A methionine lies on a helix of this target, a HEPN domain-containing protein from the Microgenomates group, with charged residues to one side and a leucine and tyrosines to the other. Our binder, a nanobody, sits across this mostly helical patch. The structures and binding outcomes described here all come from computer prediction, not measurement.

Target sequence: MNTYISLSSLAMDLDRVSLGLYRKSYKMADRFTQEALKRKKEIDTRKVKPYVAKLLDDMERSLQSRDYVRKAEDALMYSTLFQNAALKSK

Starting nanobody: EVQLVESGGGLVQAGGSLRLSCVASGISFSNNVTAWYRQPPGNERDWVATIHKKIKVYADSVKGRFTVSRDNAKNTLYLQMNSLEPEDTATYYCWDVDNDIWGQGTLVTVSS

Residues are numbered sequentially along each chain, not by an antibody scheme. The methionine is the target's M77, and the binder's CDR2 residues H52, K53, K54 and I55 gather around it. The binder's framework W47 rests against the target's P50, Y51 and K54, while CDR3 reaches the target's N84 and K88. Each round alters the current lead, the best design so far, and is judged against it.

Round 1 tries D98->E in CDR3, and predicted affinity holds about steady. The aspartate hydrogen-bonds to the target's N84, whereas the longer glutamate only grazes T80 and N84. That hydrogen bond seems to count for little, and the starting design remains the lead.

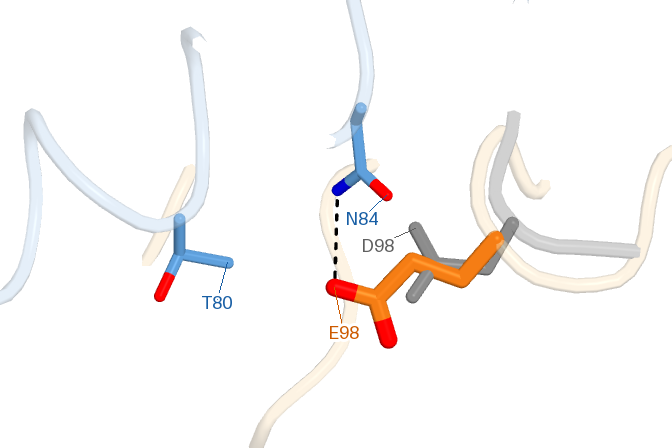
D98->E near the target's T80 and N84, with the old side chain in gray, the new one in orange and target residues in blue. Each close-up shows one of several predicted models, with close polar atoms joined by dashes; a bond that most other predictions lack is treated as absent in the text.

Round 2 makes T50->L in CDR2, and the modelled interface improves greatly. Both residues lie against the target's Y51, so the partner is unchanged. The likely difference is chemical: threonine brings a hydroxyl to the aromatic ring, while leucine offers only hydrocarbon. L50 is carried forward.

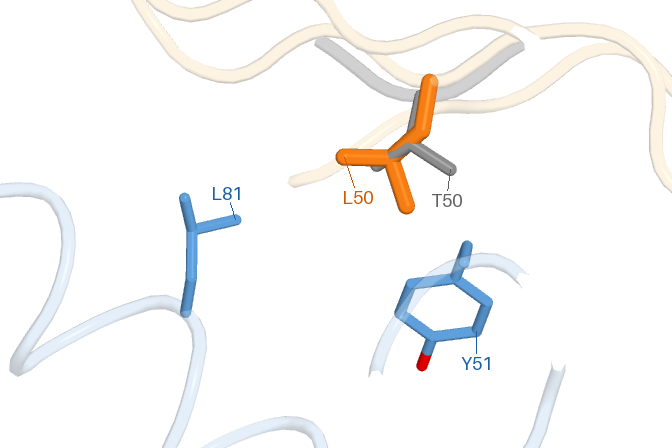
T50->L with the target's Y51 and L81.

With L50->V in round 3, predicted affinity stays about level. Valine keeps the contact with the target's Y51. Elsewhere, the binder's K54 loses a salt bridge to the target's D74 but also moves away from the like-charged R70. Valine is shaped much like threonine, which suggests that round 2 owed more to shedding polarity than to adding size. The lead keeps L50.

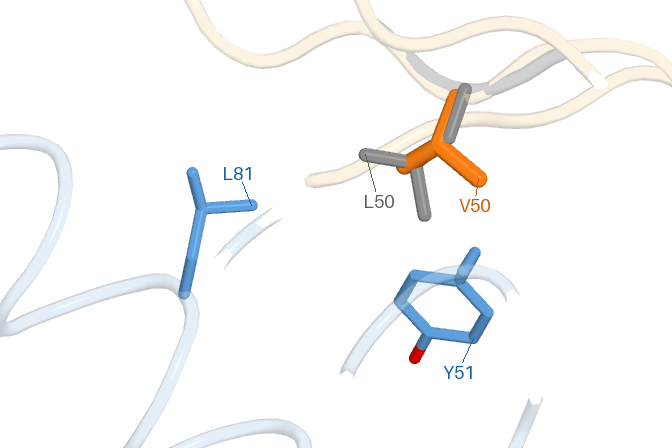
L50->V with the target's Y51 and L81.

Round 4 brings K53->N in CDR2, and predicted affinity falls sharply. The lysine lies against the target's M77, but the asparagine variant yields no reliable binding pose, so there are no new contacts to inspect. Perhaps lysine's carbon chain gives methionine a nonpolar surface that a short amide cannot. K53 stays.

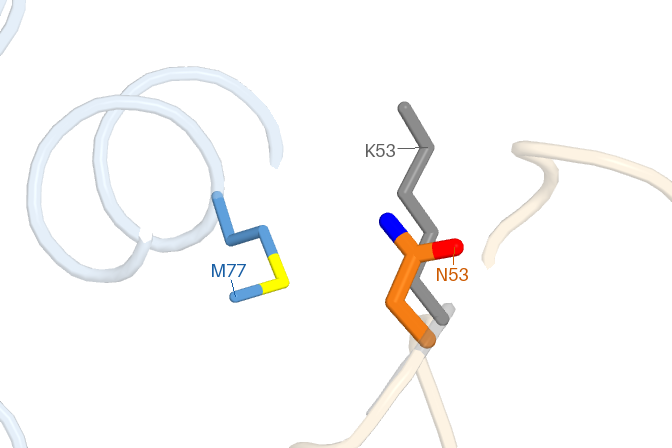
K53->N beside the target's M77.

In round 5, K54->R/K56->I, both in CDR2, the modelled interface improves. Arginine keeps the lysine's salt bridges to the target's E73 and D74 and trades contact with M77 for contact with R70, despite their like charges. Position 56 only brushes the target's D58, before and after. The binder's W95 also gains contact with the target's K88, and its D100 forms a salt bridge there. Arginine's broad charged group may suit the acidic pair, but neither change is tested alone. Both join the current lead.

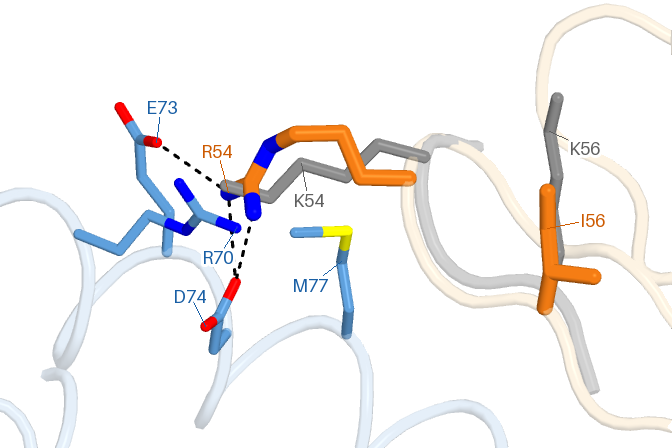
K54->R/K56->I with the target's R70, E73, D74 and M77.

Round 6 combines L50->Y/D100->L, and the modelled interface deteriorates badly. In the lead, L50 meets the target's Y51 and CDR3's D100 pairs with the target's K88, while the variant has no dependable pose. Tyrosine adds bulk and a hydroxyl at one site, and leucine removes the charge at the other. Either could be responsible, and neither is kept.

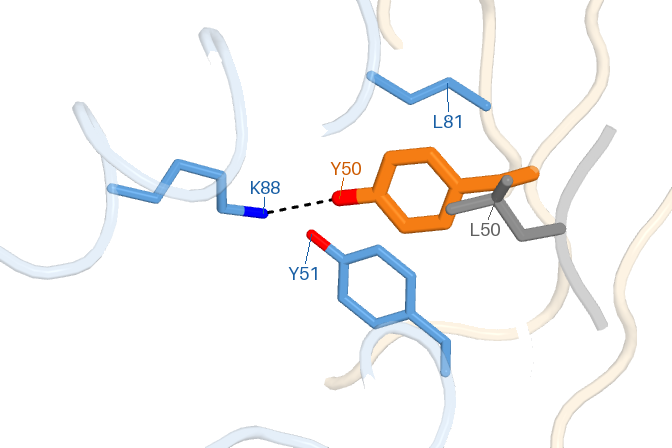
The L50->Y change, with the target's Y51, L81 and K88.

K53->L, in round 7, leaves predicted affinity essentially unchanged. Leucine leans on the target's M77 just as lysine does. Taken with the asparagine result, this suggests that position 53 needs a stretch of hydrocarbon and can do without the positive charge. The lead retains K53.

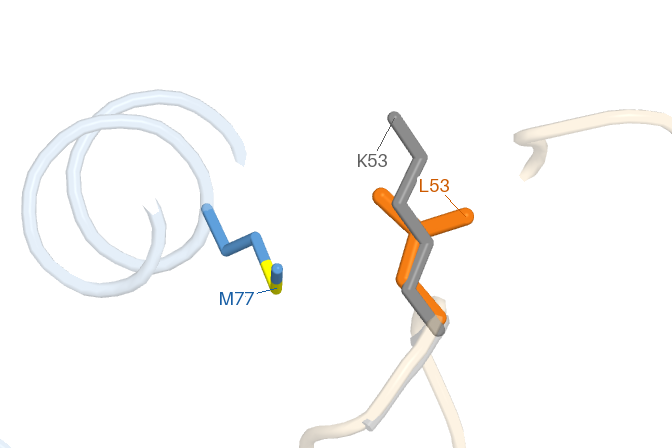
K53->L beside the target's M77.

Round 8 tests L50->I/D98->W, and predicted affinity falls. Isoleucine still touches the target's Y51. Where the lead's D98 now only skims the target's N84, tryptophan lies against N84 and L87 and makes a hydrogen bond with N84 that involves the backbone. The binder's V33, in CDR1, also gains contact with N84. These added contacts do not explain the decline, and the blame cannot be divided between the changes. Both are dropped.

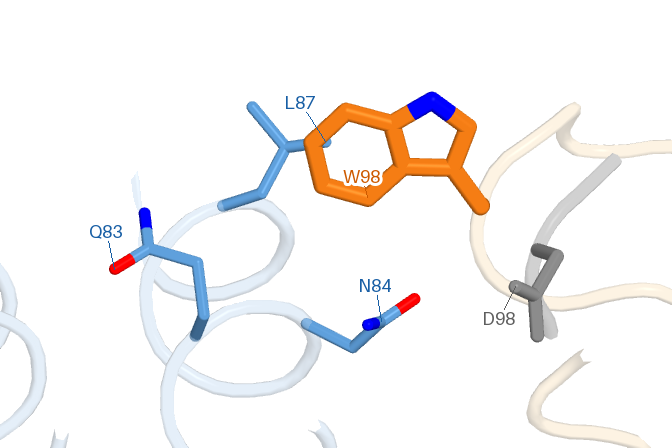
The D98->W change, with the target's Q83, N84 and L87.

Round 9 makes I55->L in CDR2, and predicted affinity drops steeply. Isoleucine nestles among the target's M77, Y78 and L81, while leucine keeps M77 and Y78 but loses L81. The two side chains have the same atoms and differ in where they branch, so shape is the likely cause. I55 stays.

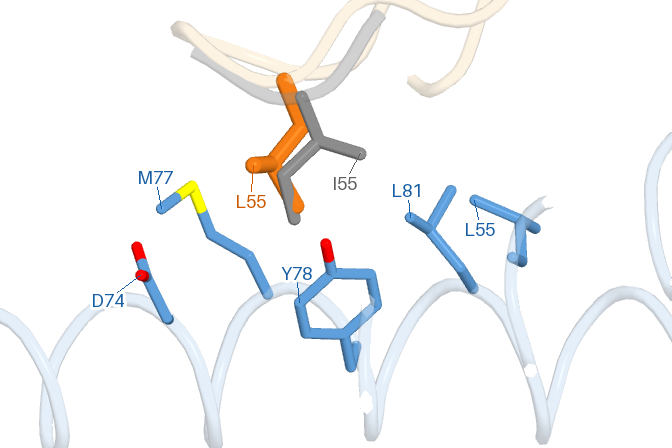
I55->L among the target's L55, D74, M77, Y78 and L81.

Under L50->K/Y58->L in round 10, the modelled interface deteriorates severely. No trustworthy pose emerges. In the lead, L50 rests on the target's Y51, and CDR2's Y58 has only a glancing contact with the target's K54. Placing a charge at the nonpolar Y51 contact is the more plausible cause, though this pair cannot establish it. The lead is unchanged.

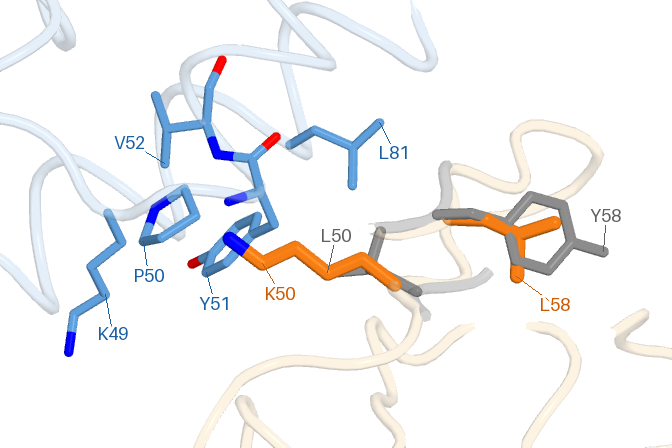
L50->K/Y58->L laid onto the earlier design's pose, with the target's K49, P50, Y51, V52 and L81.

Round 11 introduces H52->Y in CDR2, and predicted affinity rises. In the lead, histidine touches the target's M77 and L81. Tyrosine holds both and reaches T80 as well. Its larger ring probably covers this mostly nonpolar face of the helix more fully. Y52 becomes part of the current lead.

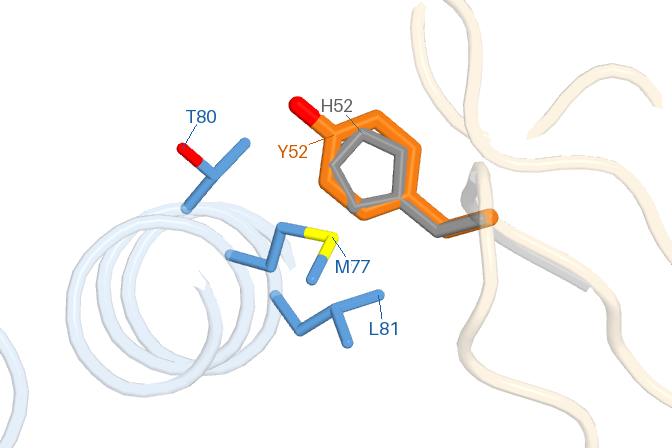
H52->Y with the target's M77, T80 and L81.

For I56->E/Y58->F in round 12, the modelled interface is about as good as before. Old and new side chains alike hardly reach the target, at D58 for position 56 and at K54 for position 58. The tolerance of glutamate hints that isoleucine was not the main contributor in round 5, without proving it. Neither change is adopted.

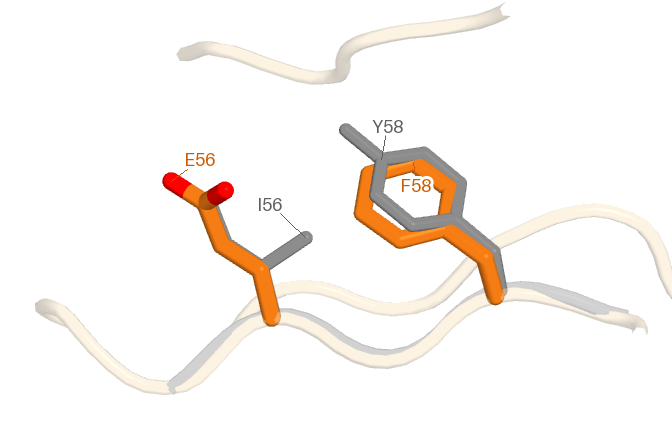
I56->E/Y58->F, with no target residue close enough to be drawn.

Round 13 tries Y58->K, and predicted affinity hardly moves. Like tyrosine, lysine only grazes the target's K54, apparently too lightly for their like charges to matter. Such tolerance strengthens the suspicion that position 50 caused the drop in round 10. Y58 remains.

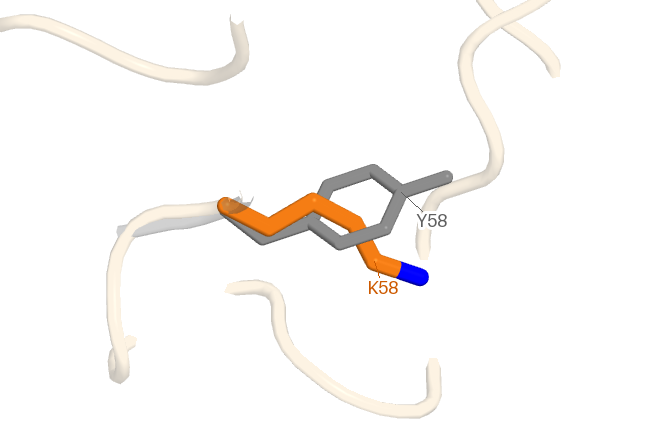
Y58->K, with no target residue near enough to appear.

Round 14 applies I55->L to the lead that now carries Y52, and the modelled interface deteriorates. Leucine again touches the target's M77 and Y78 and gives up isoleucine's contact with L81. The binder's D98 regains a hydrogen bond to the target's N84. The loss is milder than in round 9, but the same direction in both backgrounds supports a preference for isoleucine's shape. I55 is kept.

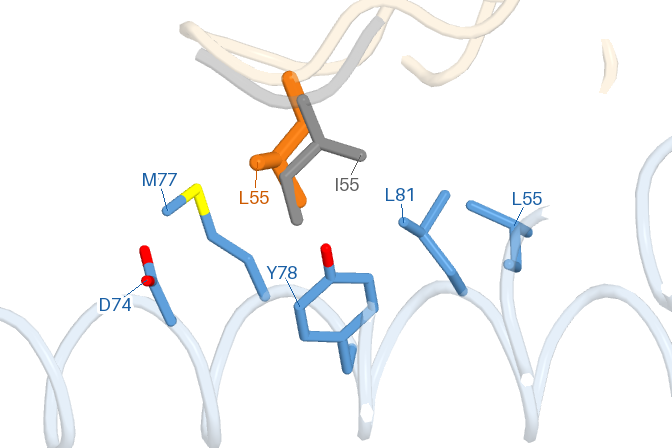
I55->L with the target's L55, D74, M77, Y78 and L81.

With L50->F in round 15, predicted affinity falls a long way. Leucine touches the target's Y51, while phenylalanine reaches Y51, L55 and L81, and the binder's D98 hydrogen-bonds to N84 here too. The wider contact does not account for the result. One reading is that a rigid ring crowds a space suited to leucine or valine, which would also fit the tyrosine variant in round 6. L50 stays.

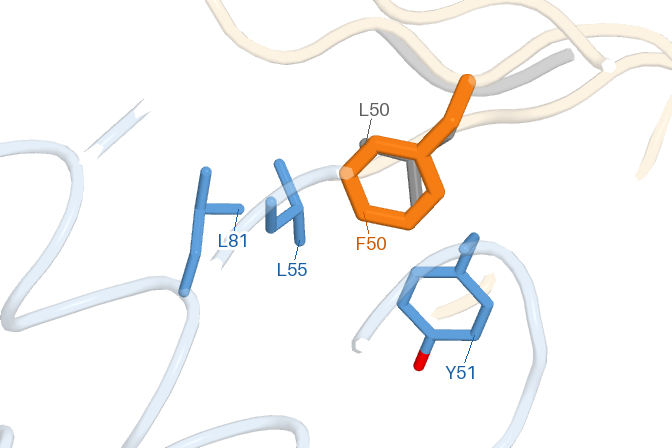
L50->F with the target's Y51, L55 and L81.

Round 16 makes Y52->N, and the modelled interface deteriorates dramatically. The nanobody takes a different pose, in which asparagine hydrogen-bonds to the target's N84 and tyrosine's contacts with M77, T80 and L81 are gone. A ring at position 52, whether histidine or tyrosine, appears to help hold the binder in place. The change is discarded.

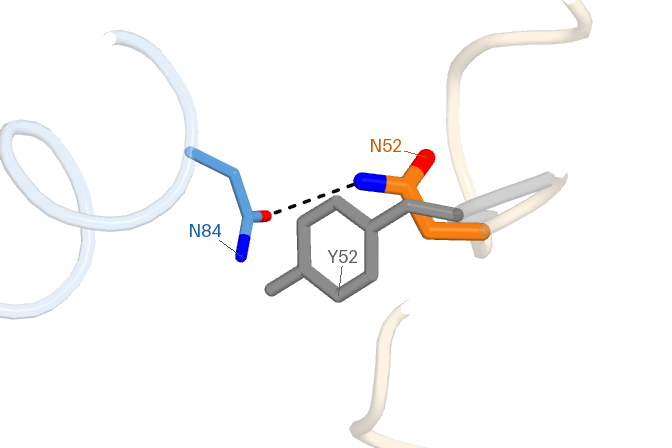
Y52->N with the target's N84, the old binder laid onto the new pose.

The best design overall is the lead from round 11, carrying T50->L/H52->Y/K54->R/K56->I. Its predicted affinity is far above that of the starting nanobody, and its interface is modelled with confidence.

Final nanobody: EVQLVESGGGLVQAGGSLRLSCVASGISFSNNVTAWYRQPPGNERDWVALIYKRIIVYADSVKGRFTVSRDNAKNTLYLQMNSLEPEDTATYYCWDVDNDIWGQGTLVTVSS

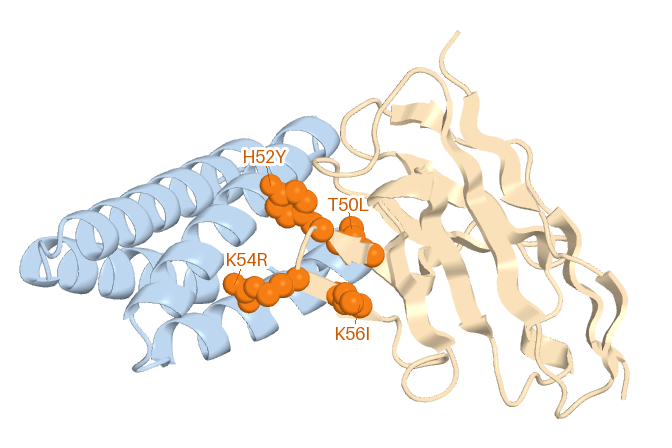
The whole final complex, with the target in pale blue, the binder in pale orange and the side chains that differ from the start as orange spheres.

The predictions favor a binder whose CDR2 fits closely over the target's Y51, M77, Y78 and L81. Binder position 50 does best with a modest aliphatic side chain, leucine or valine, against Y51. Position 52 favors an aromatic ring, with tyrosine spanning M77, T80 and L81. Position 53 accepts lysine or leucine, either offering hydrocarbon to M77, and position 55 prefers isoleucine, which reaches L81 as well as M77 and Y78. At position 54, a positive side chain pairs with the target's E73 and D74. In the final model that residue is arginine, which also touches M77, though its advantage over lysine is never isolated.

Around this core, the binder's V33 meets the target's L81, W47 covers P50, Y51 and K54, V57 meets K54 and L55, D60 forms a salt bridge with K54, and V97 holds K88 through side-chain contact and a backbone hydrogen bond. None of these binder positions is varied, so their preferences are unknown. Positions 56 and 58 look permissive, and the hydrogen bond from D98 seems dispensable.

The predictions argue against asparagine at 52 or 53, leucine at 55, and threonine or phenylalanine at 50. Tyrosine and lysine at 50 are suspect too, although each appears only alongside another change. On this surface, the models favor nonpolar side chains of fitting shape over those that merely touch more of the target.